The starting design is a 75-residue helical minibinder directed at a Nif11 domain-containing protein from Prochlorothrix hollandica.

Target sequence: MSQPLNPTVSAFSQALERSPQHLERLRSFTSPLEVVTLAQDMGFELSPGDTKDLFQQAYLQWWSRIDPQFQPLFDTLRTDPALNHRHRDCKTPADVLALAAELGYPMTLAELQTLAAVALAQPGFSCEKLWFQSLGLGTV

Starting binder sequence: SRRENKKEEIYINLEWIQGLPDNENSKEAVKKMYSEIQGLLKQLGLTLEEWAEEAGVSEDMREHIKKLKARMAAQ

Co-folded model of the target and the binder:
């Protein structure tokens, strides 16, 4: 199943692929507003809807590359409001491991580190990169 | 409109902060996003409270804003 195309997001993404200078700037970002500003500097006006579509695509790229046994866990955390609230309350990797086990997806620290490594290997900026970095997994 | 886009960008930044662990590793990113929210509010001529009222945010988001303001004041 594919996502609907967003022409503005597609054009911005293609322009980024052709611009090592702008891709390098993207690596240092920590906020979605920085991405909107970069797009504007490159001649793209991202609406809030475009911004949401951009980061939804980043999520799906990460999700599609992780171990399939954990894909349902993250879909559930993203779509179930009560479980999303519990996900937001995690402060440490141990909290994440405990939540995953409770939900029926027992996970080792090494497996969690691998999920983080997949996010960090992606060239763009994403909520997933920032989240894993905030858990302290981006430095391991 | 550009004004409505800025109001929605504030909401997006608040949601991103809400998704991050409340720990030492997130402090710098949260400070940056909060500063960007304040910049957008200045451009709009609104306080965060006025923005929340205009946007009609949920109780979950109101509680998040309350905690975030306390977190930023403590730093």
């Amino acid at each position: 199943m594919s996502q609907p195309l967003n022409p503005t997001v597609s054009a911005f993404s293609q322009a980024l692929e052709r611009s090592p200078q702008h891709l390098e700037r993207l690596r240092s970002f920590t906020s979605p507003l920085e991405v909107v500003t970069l797009a504007q500097d490159m001649g793209f006006e991202l609406s809030p809807g475009d911004t949401k579509d951009l980061f939804q695509q980043a999520y799906l790229q990460w999700w599609s590359r992780i171990d399939p046994q954990f894909q349902p866990l993250f879909d559930t955390l993203r779509t179930d409001p009560a479980l999303n609230h519990r996900h937001r309350d995690c402060k440490t990797p141990a909290d994440v491991l405990a939540l995953a086990a409770e939900l029926g997806y027992p996970m080792t620290l090494a497996e969690l580190q691998t999920l983080a490594a997949v996010a960090l290997a992606q060239p763009g900026f994403s909520c997933e990169k920032l989240w894993f970095q905030s858990l302290g997994l981006g430095t391991v | 409109s550009r004004r409505e886009n800025k109001k929605e960008e504030i909401y997006i930044n608040l949601e991103w902060i809400q998704g991050l662990p409340d720990n030492e590793n997130s402090k710098e990113a949260v400070k940056k996003m909060y500063s960007e929210i304040q910049g957008l509010l200045k451009q709009l001529g609104l306080t965060l409270e006025e923005w929340a009222e205009e946007a009609g945010v949920s109780e979950d988001m109101r509680e998040h804003i309350k905690k975030l303001k306390a977190r930023m004041a403590a730093q």

Binder helix 1 lays I12 against target P32, P48 and K52, and sets W16 in a largely hydrophobic patch that includes target F55, F125 and L130. The following loop meets the target around L130 to L135, while helix 2 runs past target T30 to E34. Binder E8, K32 and D60 form salt bridges with target K52, E34 and R88, respectively.

All structures and effects described here are computational predictions, and none has been confirmed by experiment. Each variant is made from, and compared with, the best design so far, called the incumbent. Substitutions always refer to the binder.

## Variant 1: E8V

E8V is predicted to weaken binding greatly. In helix 1, E8 rests against target P48 and pairs with the positive charge of target K52. Valine still reaches the proline, but it is short and uncharged, so the salt bridge disappears. That loss is the likeliest cause, and the starting design remains the incumbent.

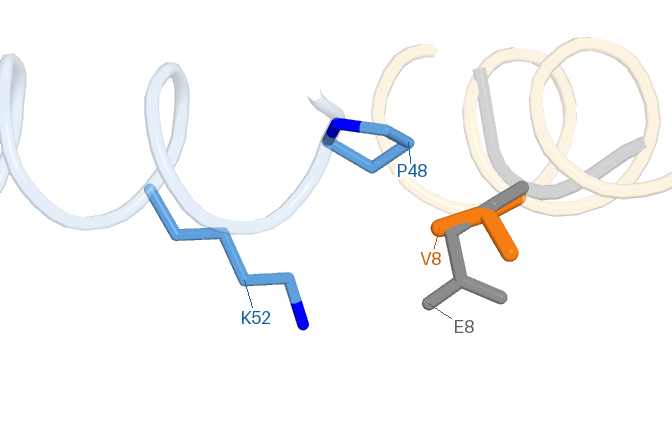
E8V beside target P48 and K52, with the old side chain in gray, the new one in orange and target residues in blue. Here and below, any dashes link polar atoms that lie close in one sampled model; the text counts only contacts that most of the models share.

## Variant 2: K32P/M33R

K32P/M33R is predicted to be strongly deleterious. In helix 2 of the incumbent, K32 forms a salt bridge with target E34 and M33 lies against target S31. The variant cannot be placed reliably, so its contacts are unknown. Proline removes a charge and tends to break helices, while arginine puts a charge where a nonpolar side chain was. Either could be responsible, and neither is kept.

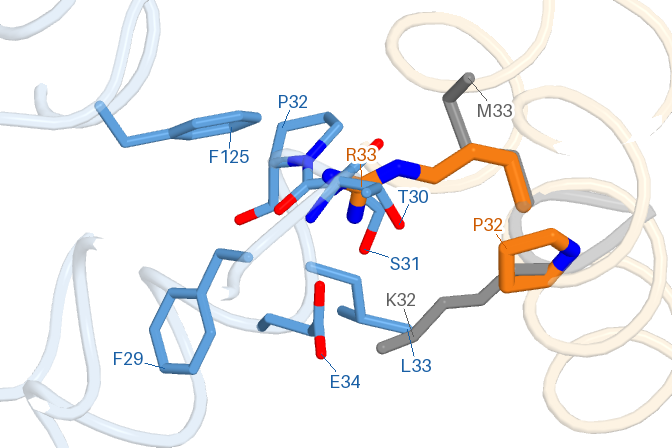
K32P/M33R laid onto the incumbent's pose, near target S31, P32, L33 and E34.

## Variant 3: E36R

E36R is predicted to impair binding. Binder E36, in helix 2, touches target L33 and hydrogen-bonds to target S31, but sits near the like charge of target E34. Arginine removes that repulsion, yet forms no salt bridge and loses the hydrogen bond.

Other contacts shift too: binder W16 trades target F125 and S126 for L33 and T51, binder I12 leaves target P32, and binder K32 gains a hydrogen bond to target T30. The lost bond and altered packing may outweigh any electrostatic relief. The incumbent stands.

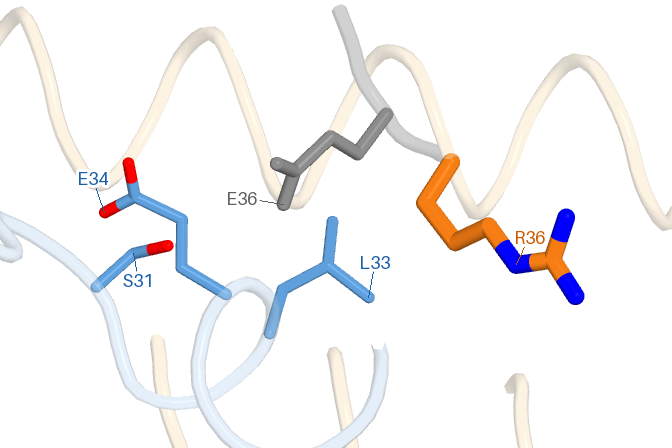
E36R with target S31, L33 and E34.

## Variant 4: P21R

With P21R, predicted binding is much weaker. The binder's loop proline nestles among target K91, W131, S134 and L135. Arginine keeps the last two and reaches target C90, hydrogen-bonding to its backbone, but gives up K91 and W131. Binder N23 also loses its bond to the target K91 backbone. A compact, rigid ring probably both fits this site and positions its neighbors, so one new hydrogen bond is poor compensation. P21 stays.

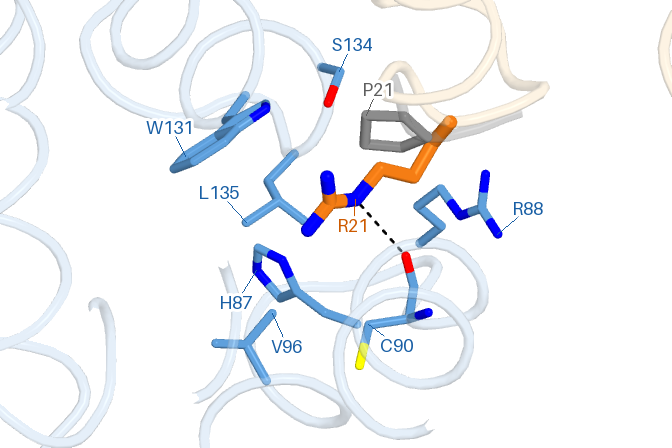
P21R among target residues including C90, W131, S134 and L135.

## Variant 5: L20P

The L20P variant is predicted to bind far worse and is discarded. Binder L20, in the same loop, makes a hydrophobic contact with target L130. With proline there is no dependable pose to inspect. Proline has less reach than leucine and restricts the backbone, so placing one directly before binder P21 may distort the loop.

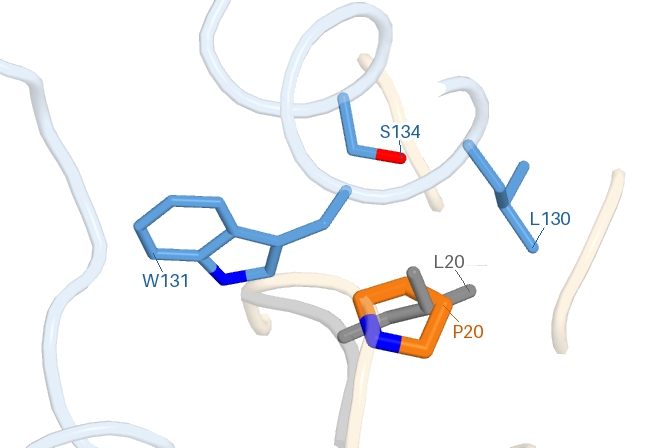
L20P with target L130, W131 and S134.

## Variant 6: L20M/D60I

L20M/D60I is predicted to impair binding severely. Where leucine sits against target L130, the more flexible methionine only grazes L130 and S134. In helix 4, isoleucine abolishes the salt bridge from D60 to target R88 and finds no lasting contact of its own. Binder I12 and W16 also lose target P32 and S126, respectively. The cost cannot be divided between the two substitutions, and both are dropped.

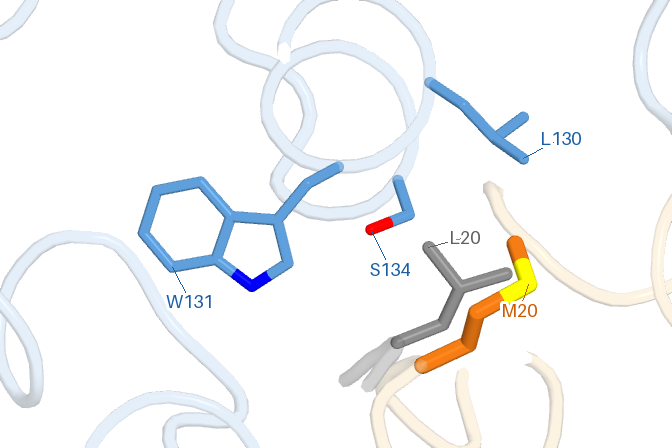
L20M with target L130, W131 and S134.

## Variant 7: M33H

M33H is predicted to be highly deleterious. Methionine contacts target S31, whereas the histidine variant has no trustworthy placement. That modest contact hardly explains so large an effect. One possibility is that a flexible, nonpolar chain helps seat helix 2 in a way that a polar ring cannot. This would also fit the result with arginine in variant 2. M33 is retained.

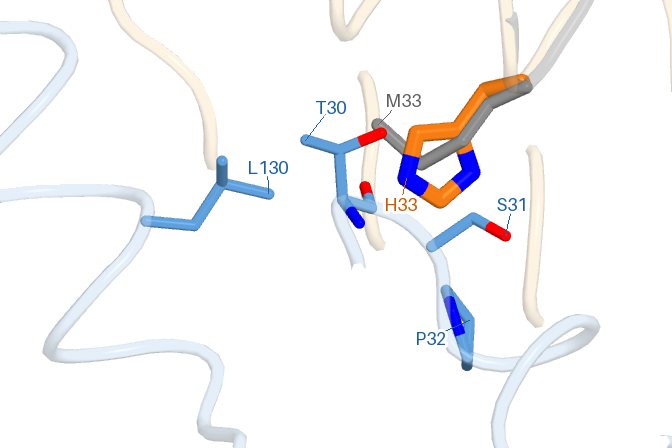
M33H laid onto the incumbent's pose, near target T30, S31, P32 and L130.

## Variant 8: Q18R/L20Y

Q18R/L20Y is predicted to weaken binding sharply. Binder Q18, in helix 1, hydrogen-bonds to target R88; arginine loses that bond and brings two positive charges together. Tyrosine at position 20 keeps the contact with target L130 and adds a hydrogen bond to the target T30 backbone, to which binder W16 now bonds as well. Target R88 switches its salt bridge from binder D60 to E15, and binder K32 packs less against target E34.

Charge repulsion and the bulk of tyrosine are both plausible causes. The incumbent is unchanged, and the lesson is that added polar contacts need not improve an interface.

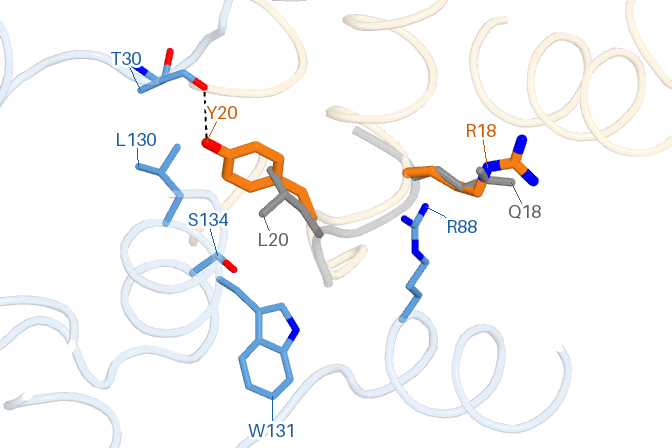
Q18R/L20Y with target T30, R88, L130, W131 and S134.

## Variant 9: D22F/N25Y

For D22F/N25Y, predicted binding is far weaker. Binder D22, in the loop, only brushes target K91, while N25 in helix 2 lies against target S134 and hydrogen-bonds to its backbone. The variant's position is too uncertain to assign contacts. Aspartate and asparagine often stabilize turns and helix starts, so large aromatic rings may upset the local shape as well as the hydrogen bond. Their separate effects are unknown, and neither goes forward.

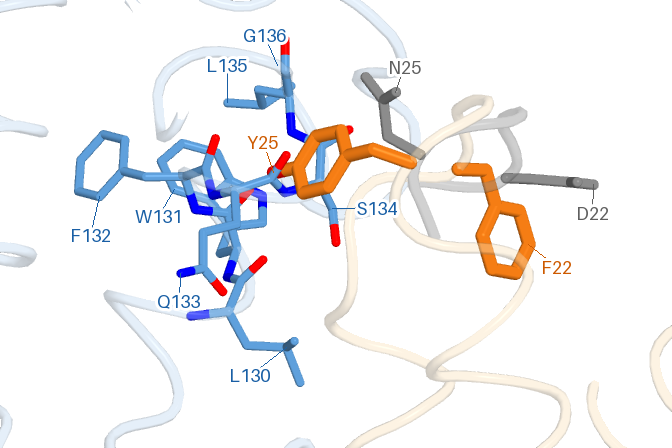
D22F/N25Y laid onto the incumbent's pose, beside target L130 through G136.

## Variant 10: N13L/W16F

N13L/W16F is predicted to improve binding. In helix 1, N13 touches only target P32, whereas leucine covers both P32 and L33. At position 16, phenylalanine gives up target S126 but preserves tryptophan's contacts with target P32, F55, F125, C127 and L130.

Leucine plausibly suits this nonpolar surface better than an amide does, and the smaller ring seems sufficient for the hydrophobic patch. Neither substitution is tested alone, so the credit belongs to the pair. This variant becomes the incumbent.

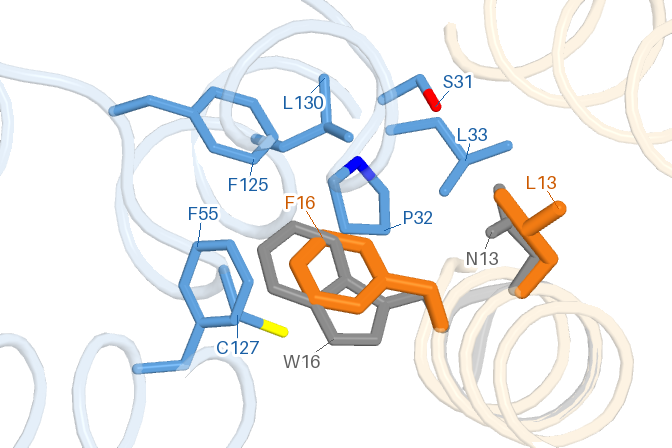
N13L/W16F with target residues including P32, L33, F55, F125 and L130.

## Variant 11: N23I/E36Q

N23I/E36Q is predicted to be neutral. Isoleucine replaces the hydrogen bonds from loop residue N23 to the backbone of target K91 and S134 with simple packing against K91, and binder P21 loses target K91, W131 and L135. Glutamine at position 36 keeps the contacts with target S31 and L33, while binder K32 gains a hydrogen bond to target T30. The contacts do not explain why the loop's losses cost so little. The pair is not adopted.

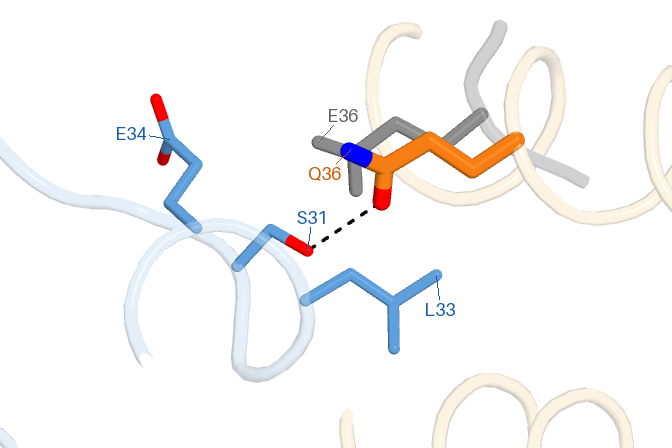
E36Q with target S31, L33 and E34.

## Variant 12: E36Q

E36Q alone leaves predicted binding essentially unchanged. Like glutamate, glutamine hydrogen-bonds to target S31 and rests on target L33, and the bond from binder K32 to target T30 appears again. Set beside E36R, this suggests that side-chain size and the bond to S31 matter more than a negative charge. It also implies that E36Q is not masking a large penalty from N23I in variant 11. The incumbent keeps E36.

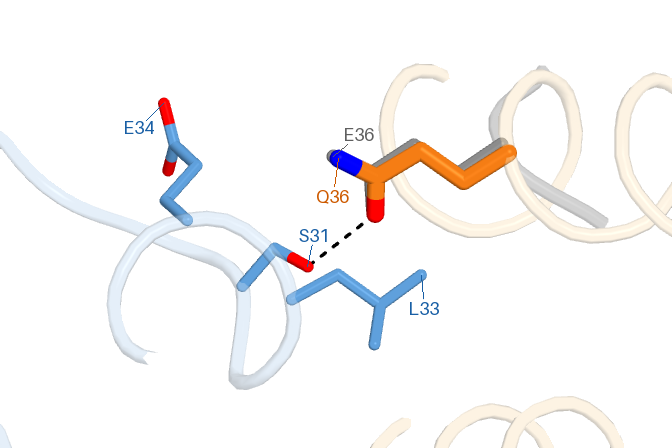
E36Q beside target S31, L33 and E34.

## Variant 13: E9F

E9F is predicted to strengthen binding. In the incumbent, this helix 1 glutamate touches only target L33. Phenylalanine keeps that contact and extends across target V36, S47, P48 and T51, although binder I12 loses its contact with T51.

The ring probably covers a largely nonpolar surface that a carboxylate matches poorly. Positions 9, 12, 13 and 16 share one face of the helix, so the substitution lengthens an existing hydrophobic stripe. E9F joins N13L/W16F in the new incumbent.

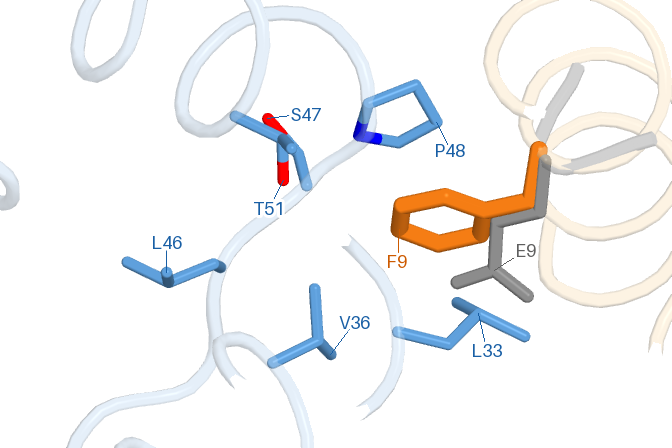
E9F with target L33, V36, L46, S47, P48 and T51.

## Variant 14: N5T/E36Q

The N5T/E36Q variant is predicted to bind about as well as the incumbent. Early in helix 1, threonine touches target P48 just as asparagine does. Q36 again preserves the contacts with target S31 and L33. Binder K32 gains its bond to target T30, and binder F9 loses target S47. Both substitutions appear conservative enough to fill the old roles, and neither is carried forward.

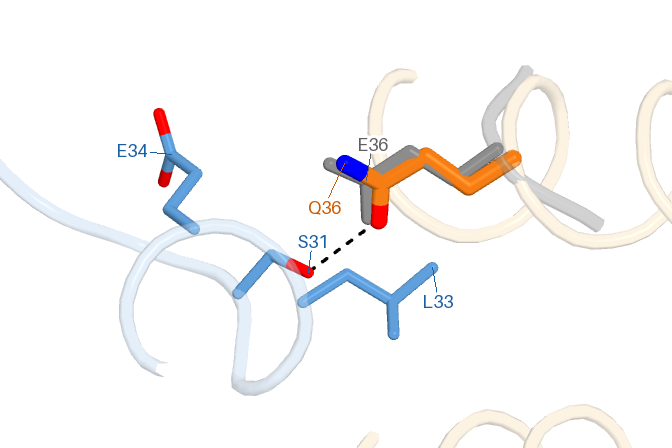
E36Q near target S31, L33 and E34.

## Variant 15: A29P

A29P is predicted to have a neutral effect. Alanine and proline both lie against target T30 and L130, though binder F16 loses L130 in the variant. Position 29 is nearer the start of helix 2 than position 32, and helices accommodate proline more readily near their beginning, which may explain the tolerance. The incumbent retains alanine.

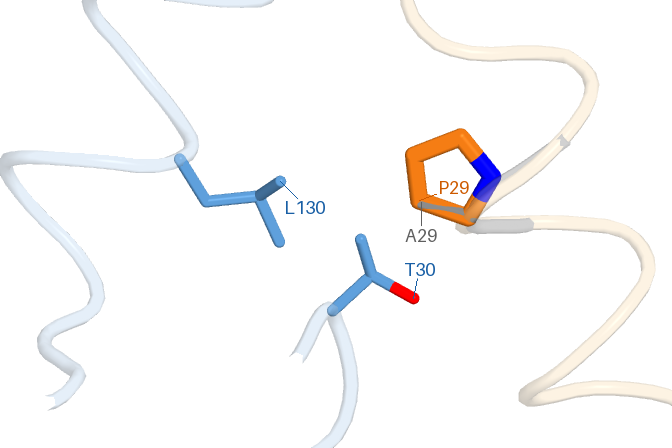
A29P with target T30 and L130.

## Variant 16: Q18N/E36Q

With Q18N/E36Q, predicted binding is about the same. Asparagine, one methylene shorter than glutamine, still touches target R88 but no longer hydrogen-bonds to it. Q36 behaves as before, again accompanied by the bond from binder K32 to target T30, and binder A29 loses target L130. The hydrogen bond at position 18 therefore seems dispensable, at least in this combination. The incumbent holds.

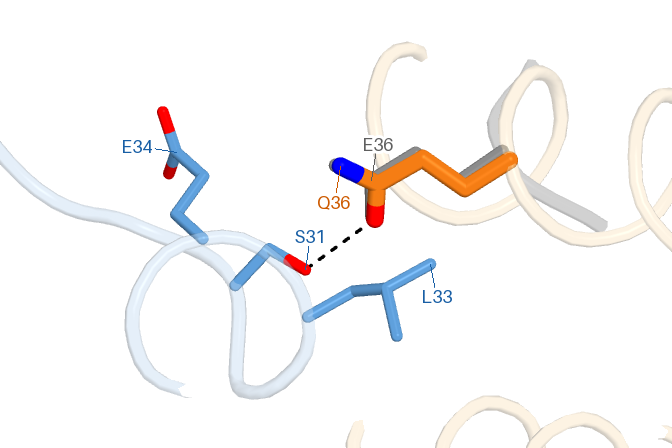
E36Q shown with target S31, L33 and E34.

## Variant 17: N5T

N5T on its own is predicted to be neutral and is not kept. Threonine maintains the contact with target P48, and binder F9 again loses target S47. This ties the same shift in variant 14 to N5T and suggests that the benefit of F9 depends little on target S47.

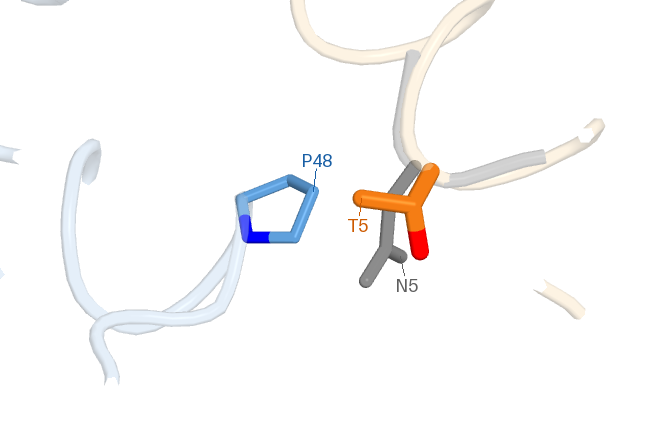
N5T beside target P48.

## Variant 18: Y11G

Y11G is predicted neither to improve nor to impair binding. Neither tyrosine nor glycine at this helix 1 position makes a persistent contact with the target, which probably explains the result. Glycine generally destabilizes helices, however, so an unchanged interface is no assurance of an equally stable fold. Y11 stays.

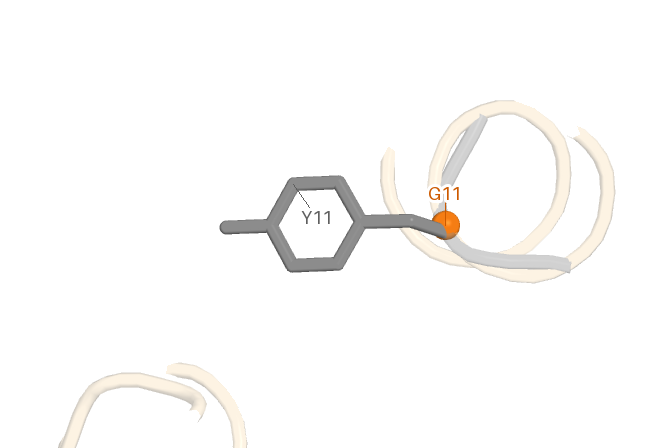
Y11G, with no target residue close enough to be drawn.

## What the target wants

The best design overall is variant 13, which carries E9F/N13L/W16F and is predicted to bind better than the starting design, with a confidently modelled interface.

Final binder sequence: SRRENKKEFIYILLEFIQGLPDNENSKEAVKKMYSEIQGLLKQLGLTLEEWAEEAGVSEDMREHIKKLKARMAAQ

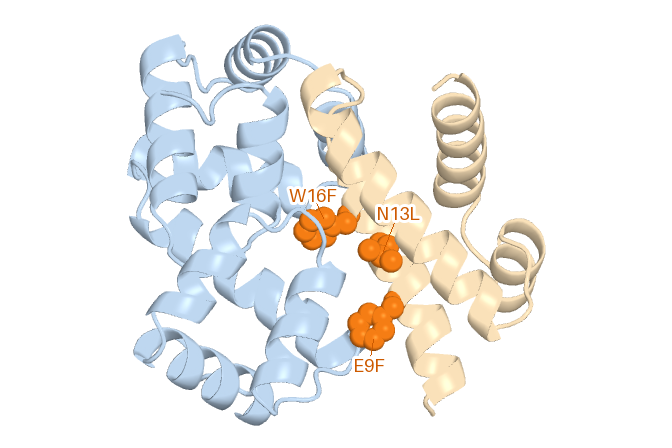
The whole final complex, with the target in pale blue, the binder in pale orange and side chains that differ from the start as orange spheres.

The predictions favor a continuous hydrophobic face on binder helix 1. Phenylalanine at position 9 covers target L33, V36, P48 and T51, while I12 and L13 lie over target P32, and F16 fills the patch around target F55, F125 and L130. Both predicted gains come from this face.

Elsewhere, they favor keeping what is already there: leucine at 20 and proline at 21 against the target's L130 to L135 stretch, methionine at 33, and glutamate or glutamine at 36 to hydrogen-bond with target S31. Glutamate is preferred to valine at 8, although its salt bridge to target K52 is absent from the final model. Binder D22, N25, K32 and D60 are also prudent to keep, with the caution that they are changed only in pairs. Positions 5, 11, 18, 23 and 29 each tolerate at least one substitution without predicted gain.

The predictions argue against arginine at 21 or 36, proline at 20 and histidine at 33. Less directly, they discourage proline at 32, a positive charge facing target R88, and bulky aromatic rings in and around the binder's loop. The favored binder extends its nonpolar packing along helix 1 while preserving the shape of the loop and its charge pairs with target E34 and R88.